# Reading the interface between a minibinder and an NTF2-related export protein

The starting design is an 85-residue helical minibinder that rests mainly on its third and fourth helices. Its target is an NTF2-related export protein from flowering plants (Mesangiospermae), or possibly one domain of it. Nothing here was measured: every structure and outcome is a computational prediction.

Target sequence: MRARPNNPSIQRLRRRQEAEMDPDAVAKAFVEHYYSTFDTNRAGLANLYQESSMLTFEGQKIQGSPNIVAKLTSLPFQQCKHSITTVDCQPSGPAGGMLVFVSGNLQLSGEQHALKFSQMFHLMPTPQSSFYVLNDVFRLNYA

Starting binder sequence: SEEREALEEFRRVVDELLDRAERDPSMGELRRALRIARRLRDGGINPWLASMVLALIRRGDYETLEAVLEYALYNFERYLEEEEQ

Structure prediction before any mutation:
């Protein structure tokens, strides 16, 4: 398939296929699997991050998949449960990226009250998978 | 490794279900999704995507499964077109 087809009908067909994709369904599936993996086997998140990836966790900037996974596995969240309240998504530009914004509650074992959190993911496409996380920003909402 | 095991289970599950779906007319939508999954497997699927697809199959969430696989295929084909430039 050529990158620049001359036939306007072919270009229209591609645009229709893009419009028929359900990005909200994709974002929801990502979020559900991300937090399921986080809550059960955090090391499994390593495949989502690359050397170019950055996590900002409560203001701390962490660069690259090995460092990000090390940070996540070091958190004092031995047993935790993310419960998602909202998921929003929108395209981040012409390169196929997707911004995903999550709000919800984080229940830690031994704590009576869940903590509110917000998290933003910037997903970018890859050849071997549908996407990876380029940017990840996590904030506990204390108020 | 757990990643290698996830990829191996992905191959087995996709092949088994697609073989059954090829013989059952009522599984047309699942068959279409599984053909996409097989193509992505042949192109080198990431273990994360493989594990996500398996979770959707186990839940029986085939509408979400199709959406995820179509998105993945679109990105893969877009990459191939850029490589030909």
């Amino acid at each position: 398939m050529r990158a620049r087809p001359n036939n306007p009908s072919i270009q229209r067909l591609r645009r229709r296929q893009e419009a028929e994709m359900d990005p909200d369904a994709v974002a929801k599936a990502f979020v559900e699997h991300y937090y399921s993996t986080f809550d059960t086997n955090r090391a499994g998140l390593a495949n989502l991050y690359q050397e170019s990836s950055m996590l900002t966790f409560e203001g701390q900037k962490i660069q690259g998949s090995p460092n990000i996974v090390a940070k996540l596995t070091s958190l004092p969240f031995q047993q935790c449960k993310h419960s998602i309240t909202t998921v929003d998504c929108q395209p981040s530009g012409p390169a196929g990226g997707m911004l995903v914004f999550v709000s919800g509650n984080l229940q830690l074992s031994g704590e009576q009250h869940a903590l509110k959190f917000s998290q933003m993911f910037h997903l970018m496409p890859t050849p071997q998978s549908s996407f990876y996380v380029l940017n990840d920003v996590f904030r506990l909402n204390y108020a | 490794s757990e990643e290698r095991e996830a990829l191996e289970e992905f191959r087995r599950v996709v092949d088994e279900l697609l073989d059954r779906a090829e013989r059952d007319p009522s599984m047309g939508e699942l068959r279409r999704a599984l053909r996409i999954a097989r193509r992505l497997r042949d192109g080198g699927i990431n273990p994360w995507l493989a594990s996500m697809v398996l979770a959707l199959i186990r839940r029986g969430d085939y509408e979400t499964l199709e959406a995820v696989l179509e998105y993945a295929l679109y990105n893969f084909e877009r990459y191939l077109e850029e490589e030909e430039q």

On the binder's helix 3, Trp48 sits among target Phe30, His33, Tyr34, Thr37, Leu45 and Leu48, while binder Ser51 and Met52 hydrogen-bond to target His33. Helix 4 lays Tyr71 against a second, hydrophobic patch. Helix 1 adds polar contacts at the edge.

## The two patches and the helix 1 edge

The first mutant changes binder Tyr71 to Asn and Arg78 to Ile. The tyrosine lies against target Met21, Val26, Met98 and Phe131, while the arginine hydrogen-bonds to the backbone of target Pro94 and touches Ala95. Would you expect this pair to loosen the binder's hold?

Yes, the predicted hold is far looser, with no reliable bound arrangement. Losing either the ring or the hydrogen bond could be responsible.

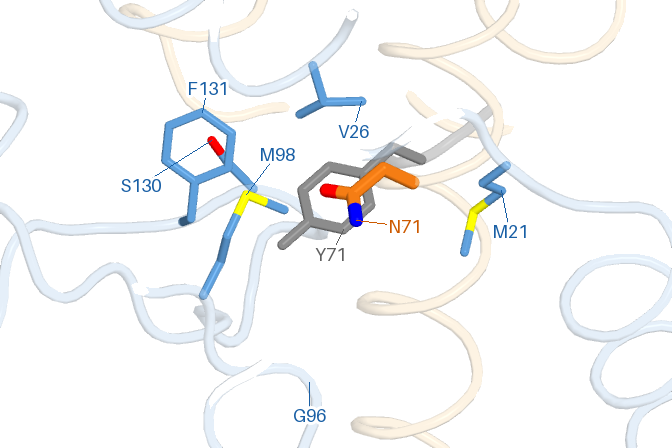
Binder Tyr71 to Asn, with the old side chain in gray, the new one in orange, and target residues including Met21, Val26, Met98 and Phe131 in blue. Only one of the repeated predictions is pictured each time, with dashes for its possible hydrogen bonds; the text follows the consensus of the predictions, so the two can differ.

Next come binder Glu2 to Gly and Glu84 to Asp. Glu2 hydrogen-bonds to target Asn41, and Glu84 has no lasting partner. Is predicted binding stronger or weaker?

Neither; it is about equal, so the starting design stays. Neither new residue keeps hold of the target, which suggests that the hydrogen bond is dispensable.

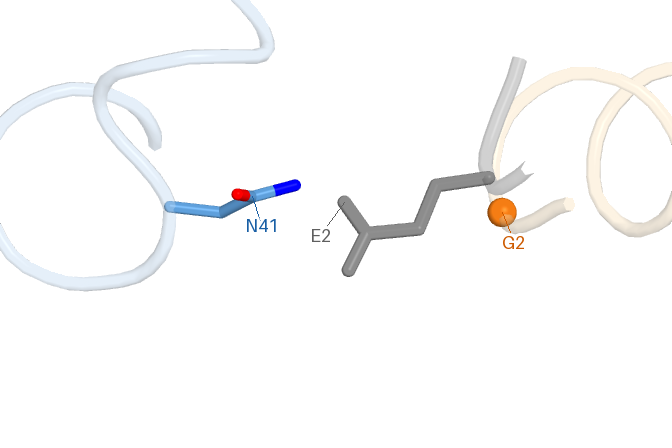
Binder Glu2 to Gly beside target Asn41.

On helix 3, a mutant changes Trp48 to Phe and Met52 to Arg. Trp48 occupies the patch around target Phe30 and Tyr34, and Met52 touches target Ala29, His33 and Phe131. Does this reduce affinity?

Yes, predicted affinity falls sharply, and the binder's placement becomes uncertain. A long, positive side chain may fit poorly here, though this mutant alone cannot separate the two substitutions.

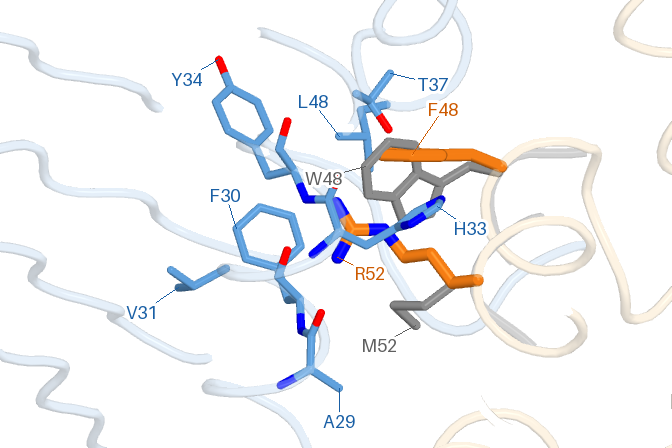
Binder Trp48 to Phe and Met52 to Arg, overlaid on the earlier pose near target Ala29, Phe30, His33 and Tyr34.

Binder Glu3 to Ser shortens a residue that touches and hydrogen-bonds to target Asn47. Is that a gain, a loss or neutral for binding?

It is neutral in the prediction and is not kept. Serine still bonds to target Asn47, which binder Trp48 now touches too, so a small polar group seems sufficient.

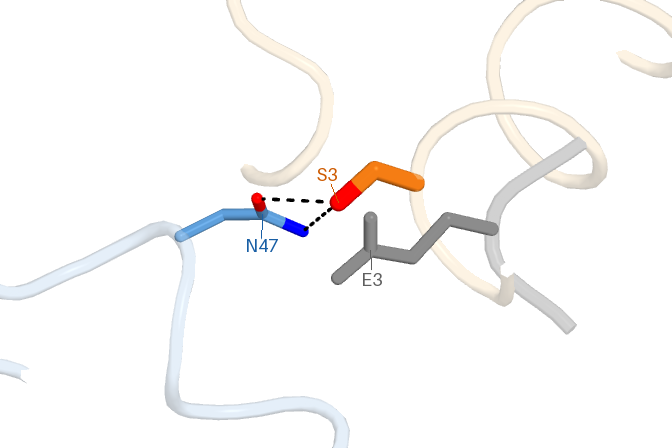
Binder Glu3 to Ser beside target Asn47.

Helix 4 now takes Ala67 to Gly and Arg78 to Lys. Ala67 grazes target Ala25 and Val26, and Arg78 bonds to the backbone of target Pro94. Would you expect a looser hold?

Yes, the modelled hold loosens greatly, leaving no dependable placement. Glycine may destabilize the helix, or lysine may fail to reproduce arginine's hydrogen-bond geometry.

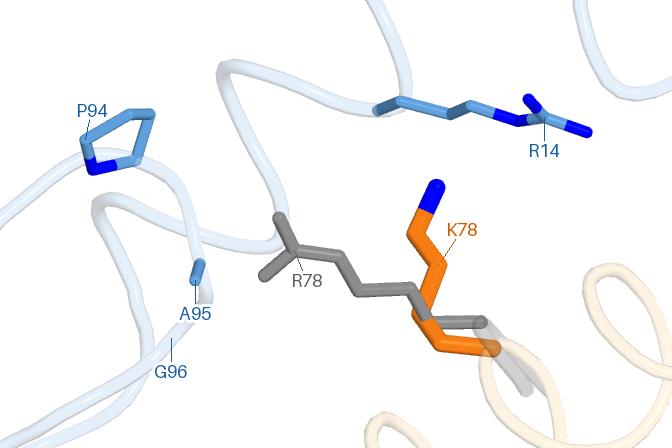
Binder Arg78 to Lys, overlaid on the earlier pose near target Arg14, Pro94, Ala95 and Gly96.

Another mutant pairs binder Trp48 to Phe with Ser51 to Phe. Both old residues meet target His33, the serine through a hydrogen bond. Which word fits its binding, stronger or weaker?

Much weaker, by prediction, and no convincing complex emerges. A phenyl ring at position 51 cannot make serine's hydrogen bond and may crowd the histidine.

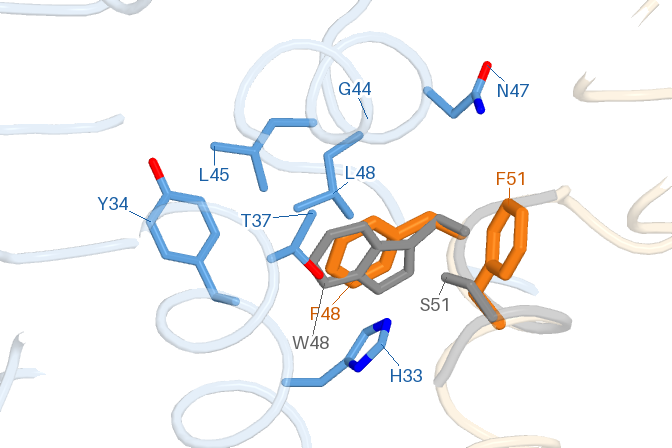
Binder Trp48 to Phe and Ser51 to Phe near target His33, Tyr34, Thr37 and Leu45.

Binder Tyr71 to His comes alone, changing the ring that rests on target Met21, Val26, Met98 and Phe131. Does it reduce affinity?

Yes, computed affinity drops steeply, and the contacts can no longer be trusted. Histidine is smaller and more polar, so this patch probably needs more hydrophobic surface than it offers.

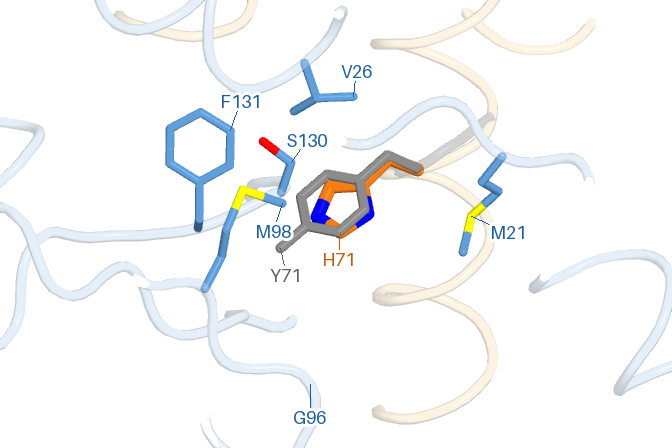
Binder Tyr71 to His, overlaid on the earlier pose near target Met21, Val26, Met98 and Phe131.

Back on helix 3, Leu49 to Ala accompanies Ala55 to Val. Leu49 leans on target Ser130, and Ala55 just reaches target His33. Gain, loss or neutral?

The prediction is a large loss, with no settled binding position. Trimming the leucine may remove useful packing, while branched valine is less comfortable in a helix than alanine.

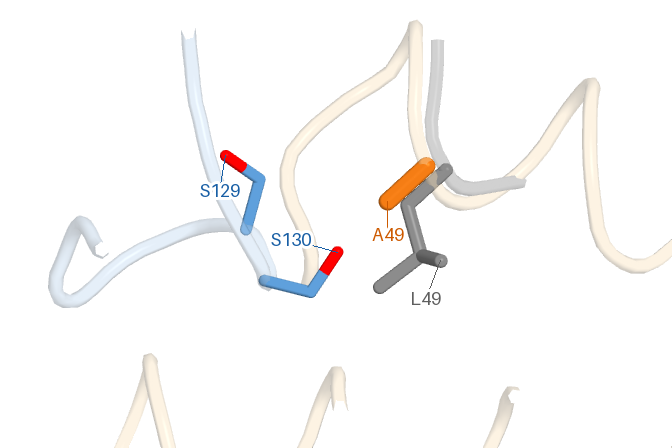
Binder Leu49 to Ala, overlaid on the earlier pose near target Ser129 and Ser130.

The next pair is binder Asn46 to Leu and Tyr71 to Gln. Asn46, in a loop, brushes target Asn47 and Gln128, and Tyr71 covers the patch around target Met98. Should the hold loosen?

Yes, it is predicted to loosen severely, with no clear docking. The loop change may contribute, but all three smaller, polar replacements for Tyr71 point toward a need for its broad ring.

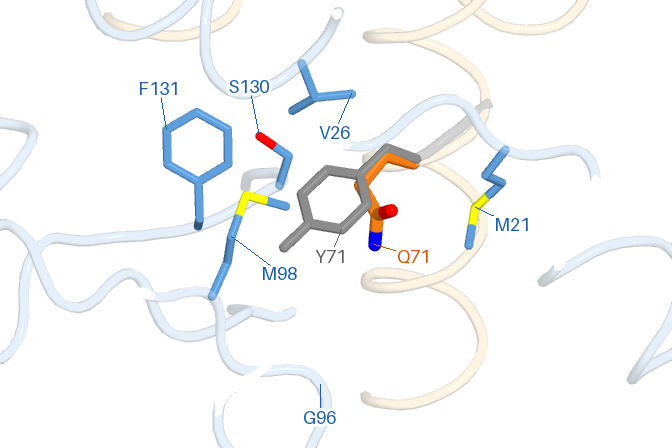
Binder Tyr71 to Gln, overlaid on the earlier pose near target Met21, Val26, Met98 and Phe131.

Now binder Trp48 to Phe appears by itself, in the patch formed by target Phe30, His33, Tyr34, Thr37, Leu45 and Leu48. Stronger or weaker?

Predicted binding is stronger, making this the best design so far. Phenylalanine keeps all those neighbors except Thr37, so the smaller ring may simply fit better. In hindsight, Met52 to Arg and Ser51 to Phe probably caused the losses when paired with it.

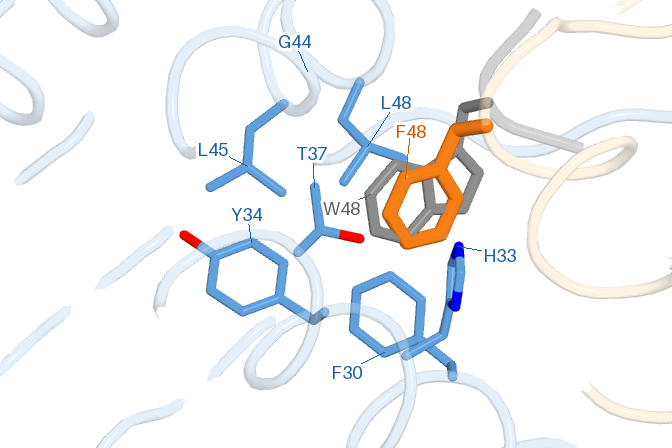
Binder Trp48 to Phe among target Phe30, His33, Tyr34, Thr37, Leu45 and Leu48.

## The loop before helix 3 and the surrounding helices

With Phe48 in place, a mutant changes binder Gly44 to Tyr and Asn75 to Gln. Gly44 skims target Gln128, and Asn75 rests on target Pro125. Does affinity fall?

Yes, predicted affinity decreases, and the pair is dropped. Tyr44 settles against target Gln128, while Gln75 leaves target Pro125 to touch Gly96 and bond to its backbone. These contacts may not repay the loss of a flexible loop glycine or of the proline contact.

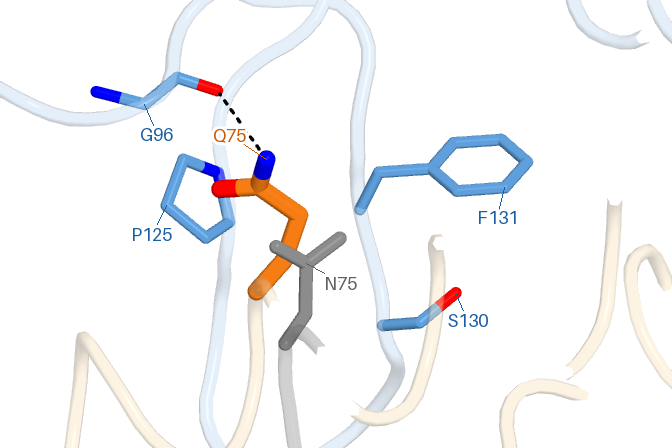
Binder Asn75 to Gln near target Gly96, Pro125, Ser130 and Phe131.

Binder Asn46 to Arg alters a loop residue that now touches target Asn47 and bonds to its backbone. Would you call it a gain, a loss or neutral?

The computed effect is neutral, so Asn46 stays. Arginine preserves the bond and reaches target Thr126 and Ser130, and binder Met52 picks up target Phe30. The added contacts bring no evident benefit.

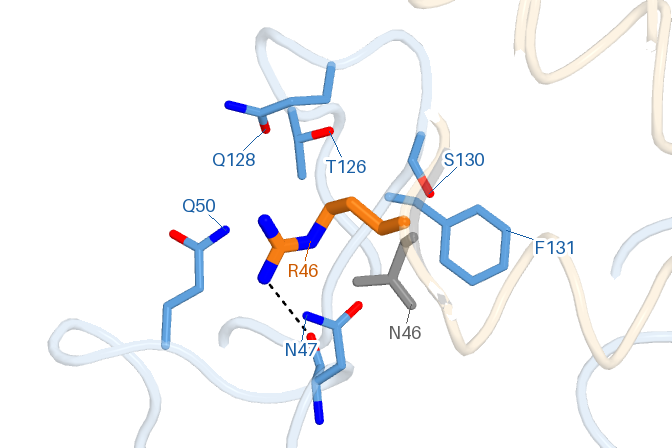
Binder Asn46 to Arg near target Asn47, Thr126, Gln128 and Ser130.

Next are binder Leu49 to Phe and Phe76 to Tyr, whose old side chains contact target Ser130 and Ser129, respectively. Would you expect them to loosen the hold?

No, the predicted hold tightens, and both carry forward. Phe49 spans target Ser129 and Ser130, while Tyr76 lies against target Pro127. The rings may cover this target loop more fully, though neither can take the credit alone.

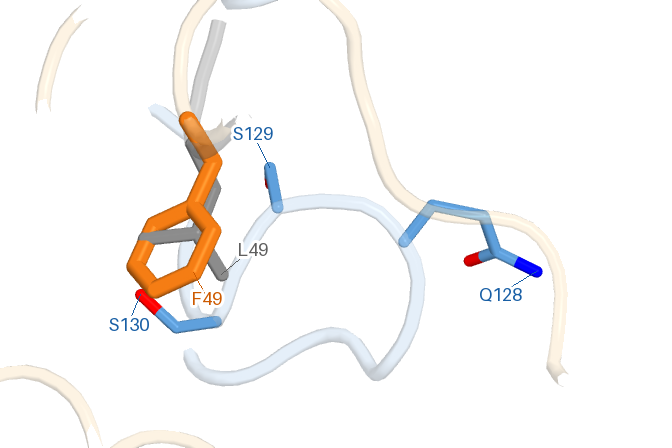
Binder Leu49 to Phe beside target Gln128, Ser129 and Ser130.

Another mutant changes binder Glu2 to Ser and Met52 to Ser. Glu2 now only grazes target Asn41, whereas Met52 nestles against target His33 and Phe131 and makes a backbone hydrogen bond with the histidine. Stronger or weaker?

Far weaker in the model, with no trustworthy complex. Since position 2 tolerated glycine earlier, shortening Met52 is the likelier cause.

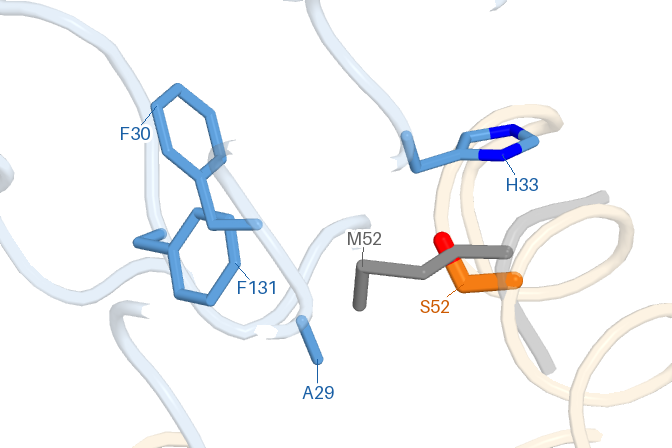
Binder Met52 to Ser, overlaid on the earlier pose near target Ala29, Phe30, His33 and Phe131.

Binder Pro47 to Ala arrives with Glu63 to Arg. Pro47, at the start of helix 3, touches target Asn47, and Glu63 has no regular target contact. Do they reduce affinity?

No, predicted affinity increases, and both are kept. Ala47 only brushes target Asn47, and Arg63 finds no steady partner. Binder Asn46 moves its hydrogen bond from the backbone of target Asn47 to that of Phe131, which binder Phe48 now touches. Removing proline may let the loop resettle, but a contribution from the charge reversal remains possible.

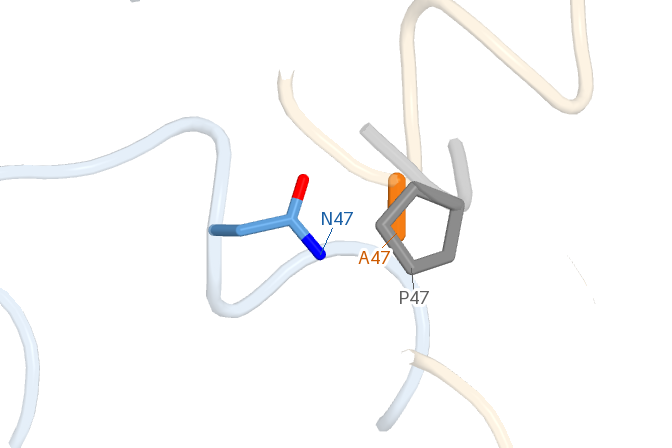
Binder Pro47 to Ala beside target Asn47.

Now consider binder Arg39 to Ala and Met52 to Glu. Arg39, on helix 2, has no consistent target contact, and Met52 meets target Ala29, His33 and Phe131. Gain, loss or neutral?

It is a predicted gain, and this becomes the best design so far. The binder shifts. Ala39 sits against target Ser9 and Ile10 and makes a backbone hydrogen bond with Asn7. Binder Glu29 forms a salt bridge with target Arg16, although binder Arg32 brings a like charge against that same residue.

Glu52 keeps only target His33, and binder residues 46, 48 and 49 also lose target Phe131. The small alanine may let helix 2 approach the target's N-terminal segment and outweigh those losses, but neither substitution is tested alone.

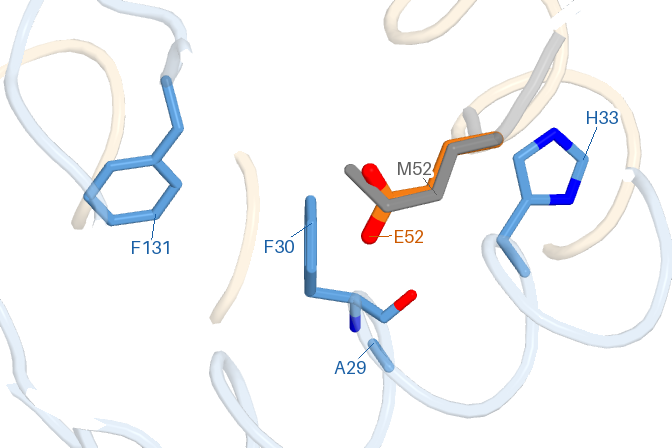
Binder Met52 to Glu near target Ala29, Phe30, His33 and Phe131.

## Helix 4 and its neighbors

In this shifted arrangement, a mutant changes binder Glu77 to Asp and Arg78 to Tyr. Glu77 lies along target Arg15, while Arg78 bonds to the backbone of target Pro94 and touches Gly96. Would you expect the hold to loosen?

Yes, the predicted hold is much looser, and the binder has no well-defined position. Aspartate may be too short, or rigid tyrosine may be unable to replace arginine's bond.

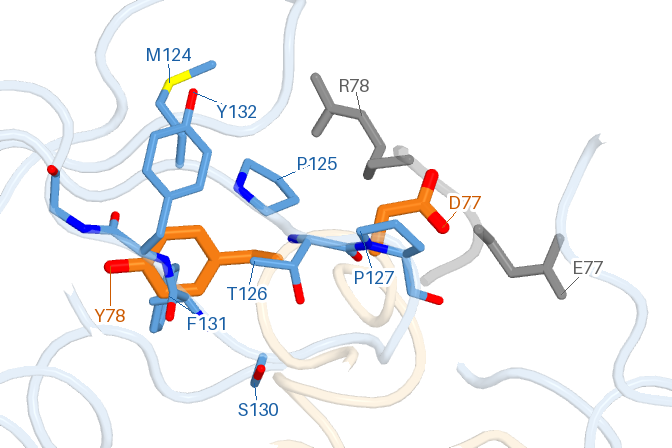
Binder Glu77 to Asp and Arg78 to Tyr, overlaid on the earlier pose with target Pro125, Thr126, Pro127 and Phe131.

Binder Ile45 to Asn and Ala72 to Leu change residues that lightly touch target Gln128 and Ser129, respectively. Is binding stronger or weaker?

It is predicted to be far weaker, without a credible bound structure. Such faint contacts explain little, though leucine could crowd the interface or asparagine could disturb the binder's own packing.

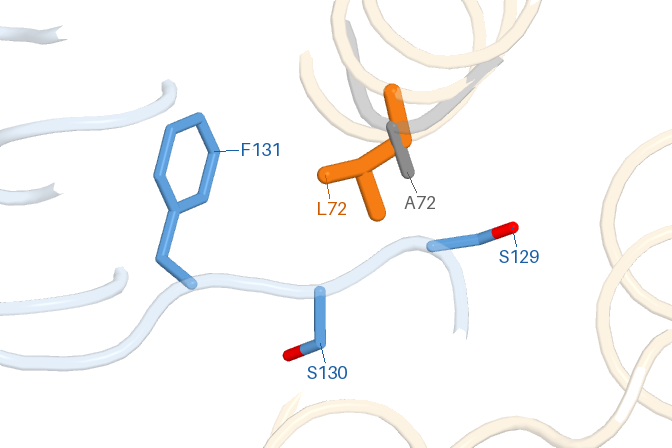
Binder Ala72 to Leu near target Ser129, Ser130 and Phe131.

Binder Leu40 to Ala is paired with Asn75 to Gln. Leu40 rests against target Ile10, and Asn75 against target Pro125 and Phe131. Does the pair reduce affinity?

Yes, modelled affinity falls heavily, and the placement is unresolved. Alanine may give up hydrophobic contact with target Ile10. Glutamine at position 75 is also suspect, having appeared in an earlier losing pair.

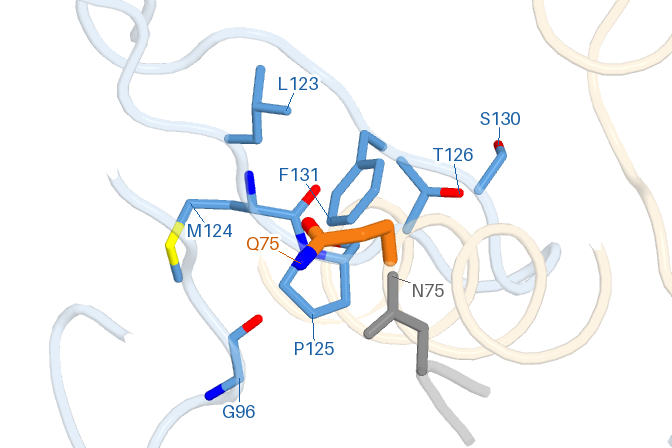
Binder Asn75 to Gln, overlaid on the earlier pose near target Gly96, Pro125, Ser130 and Phe131.

## The whole interface

The best design overall carries Arg39 to Ala, Pro47 to Ala, Trp48 to Phe, Leu49 to Phe, Met52 to Glu, Glu63 to Arg and Phe76 to Tyr. It is predicted to bind far better than the starting design, with a confidently modelled interface.

Final binder sequence: SEEREALEEFRRVVDELLDRAERDPSMGELRRALRIARALRDGGINAFFASEVLALIRRGDYRTLEAVLEYALYNYERYLEEEEQ

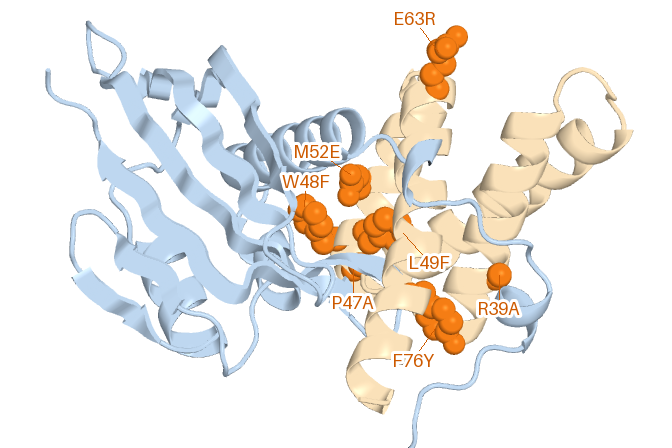
The final complex, with the target in pale blue, the binder in pale orange and side chains that differ from the start as orange spheres.

The predictions favor two aromatic anchors on the binder, each supported by a single substitution. Phenylalanine does better than tryptophan at position 48, against target Phe30, His33, Tyr34, Leu45 and Leu48. Tyrosine suits position 71, against target Met21, Val26, Met98 and Phe131.

Evidence for the surrounding positions comes from pairs and is less certain. It favors aromatic rings at binder positions 49 and 76, along the target loop from Pro127 to Ser130, and keeping binder Ser51, Asn75 and Arg78 for target His33, Pro125 and Pro94, respectively. Binder Ala47 with Arg63 is favored, as is Ala39 with Glu52, which brings helix 2 against the target's N-terminal segment. In the final model, binder glutamates also form salt bridges with that segment's Arg4, Arg15 and Arg16.

Binder positions 2, 3 and 46 tolerate some change. The predictions argue against smaller polar residues at 71, a bulky ring at 51, and probably arginine or serine at 52 and glutamine at 75. Every mutant that replaces Arg78, or cuts Leu40 or Leu49 down to alanine, is also predicted to bind far worse, though each carries a second substitution.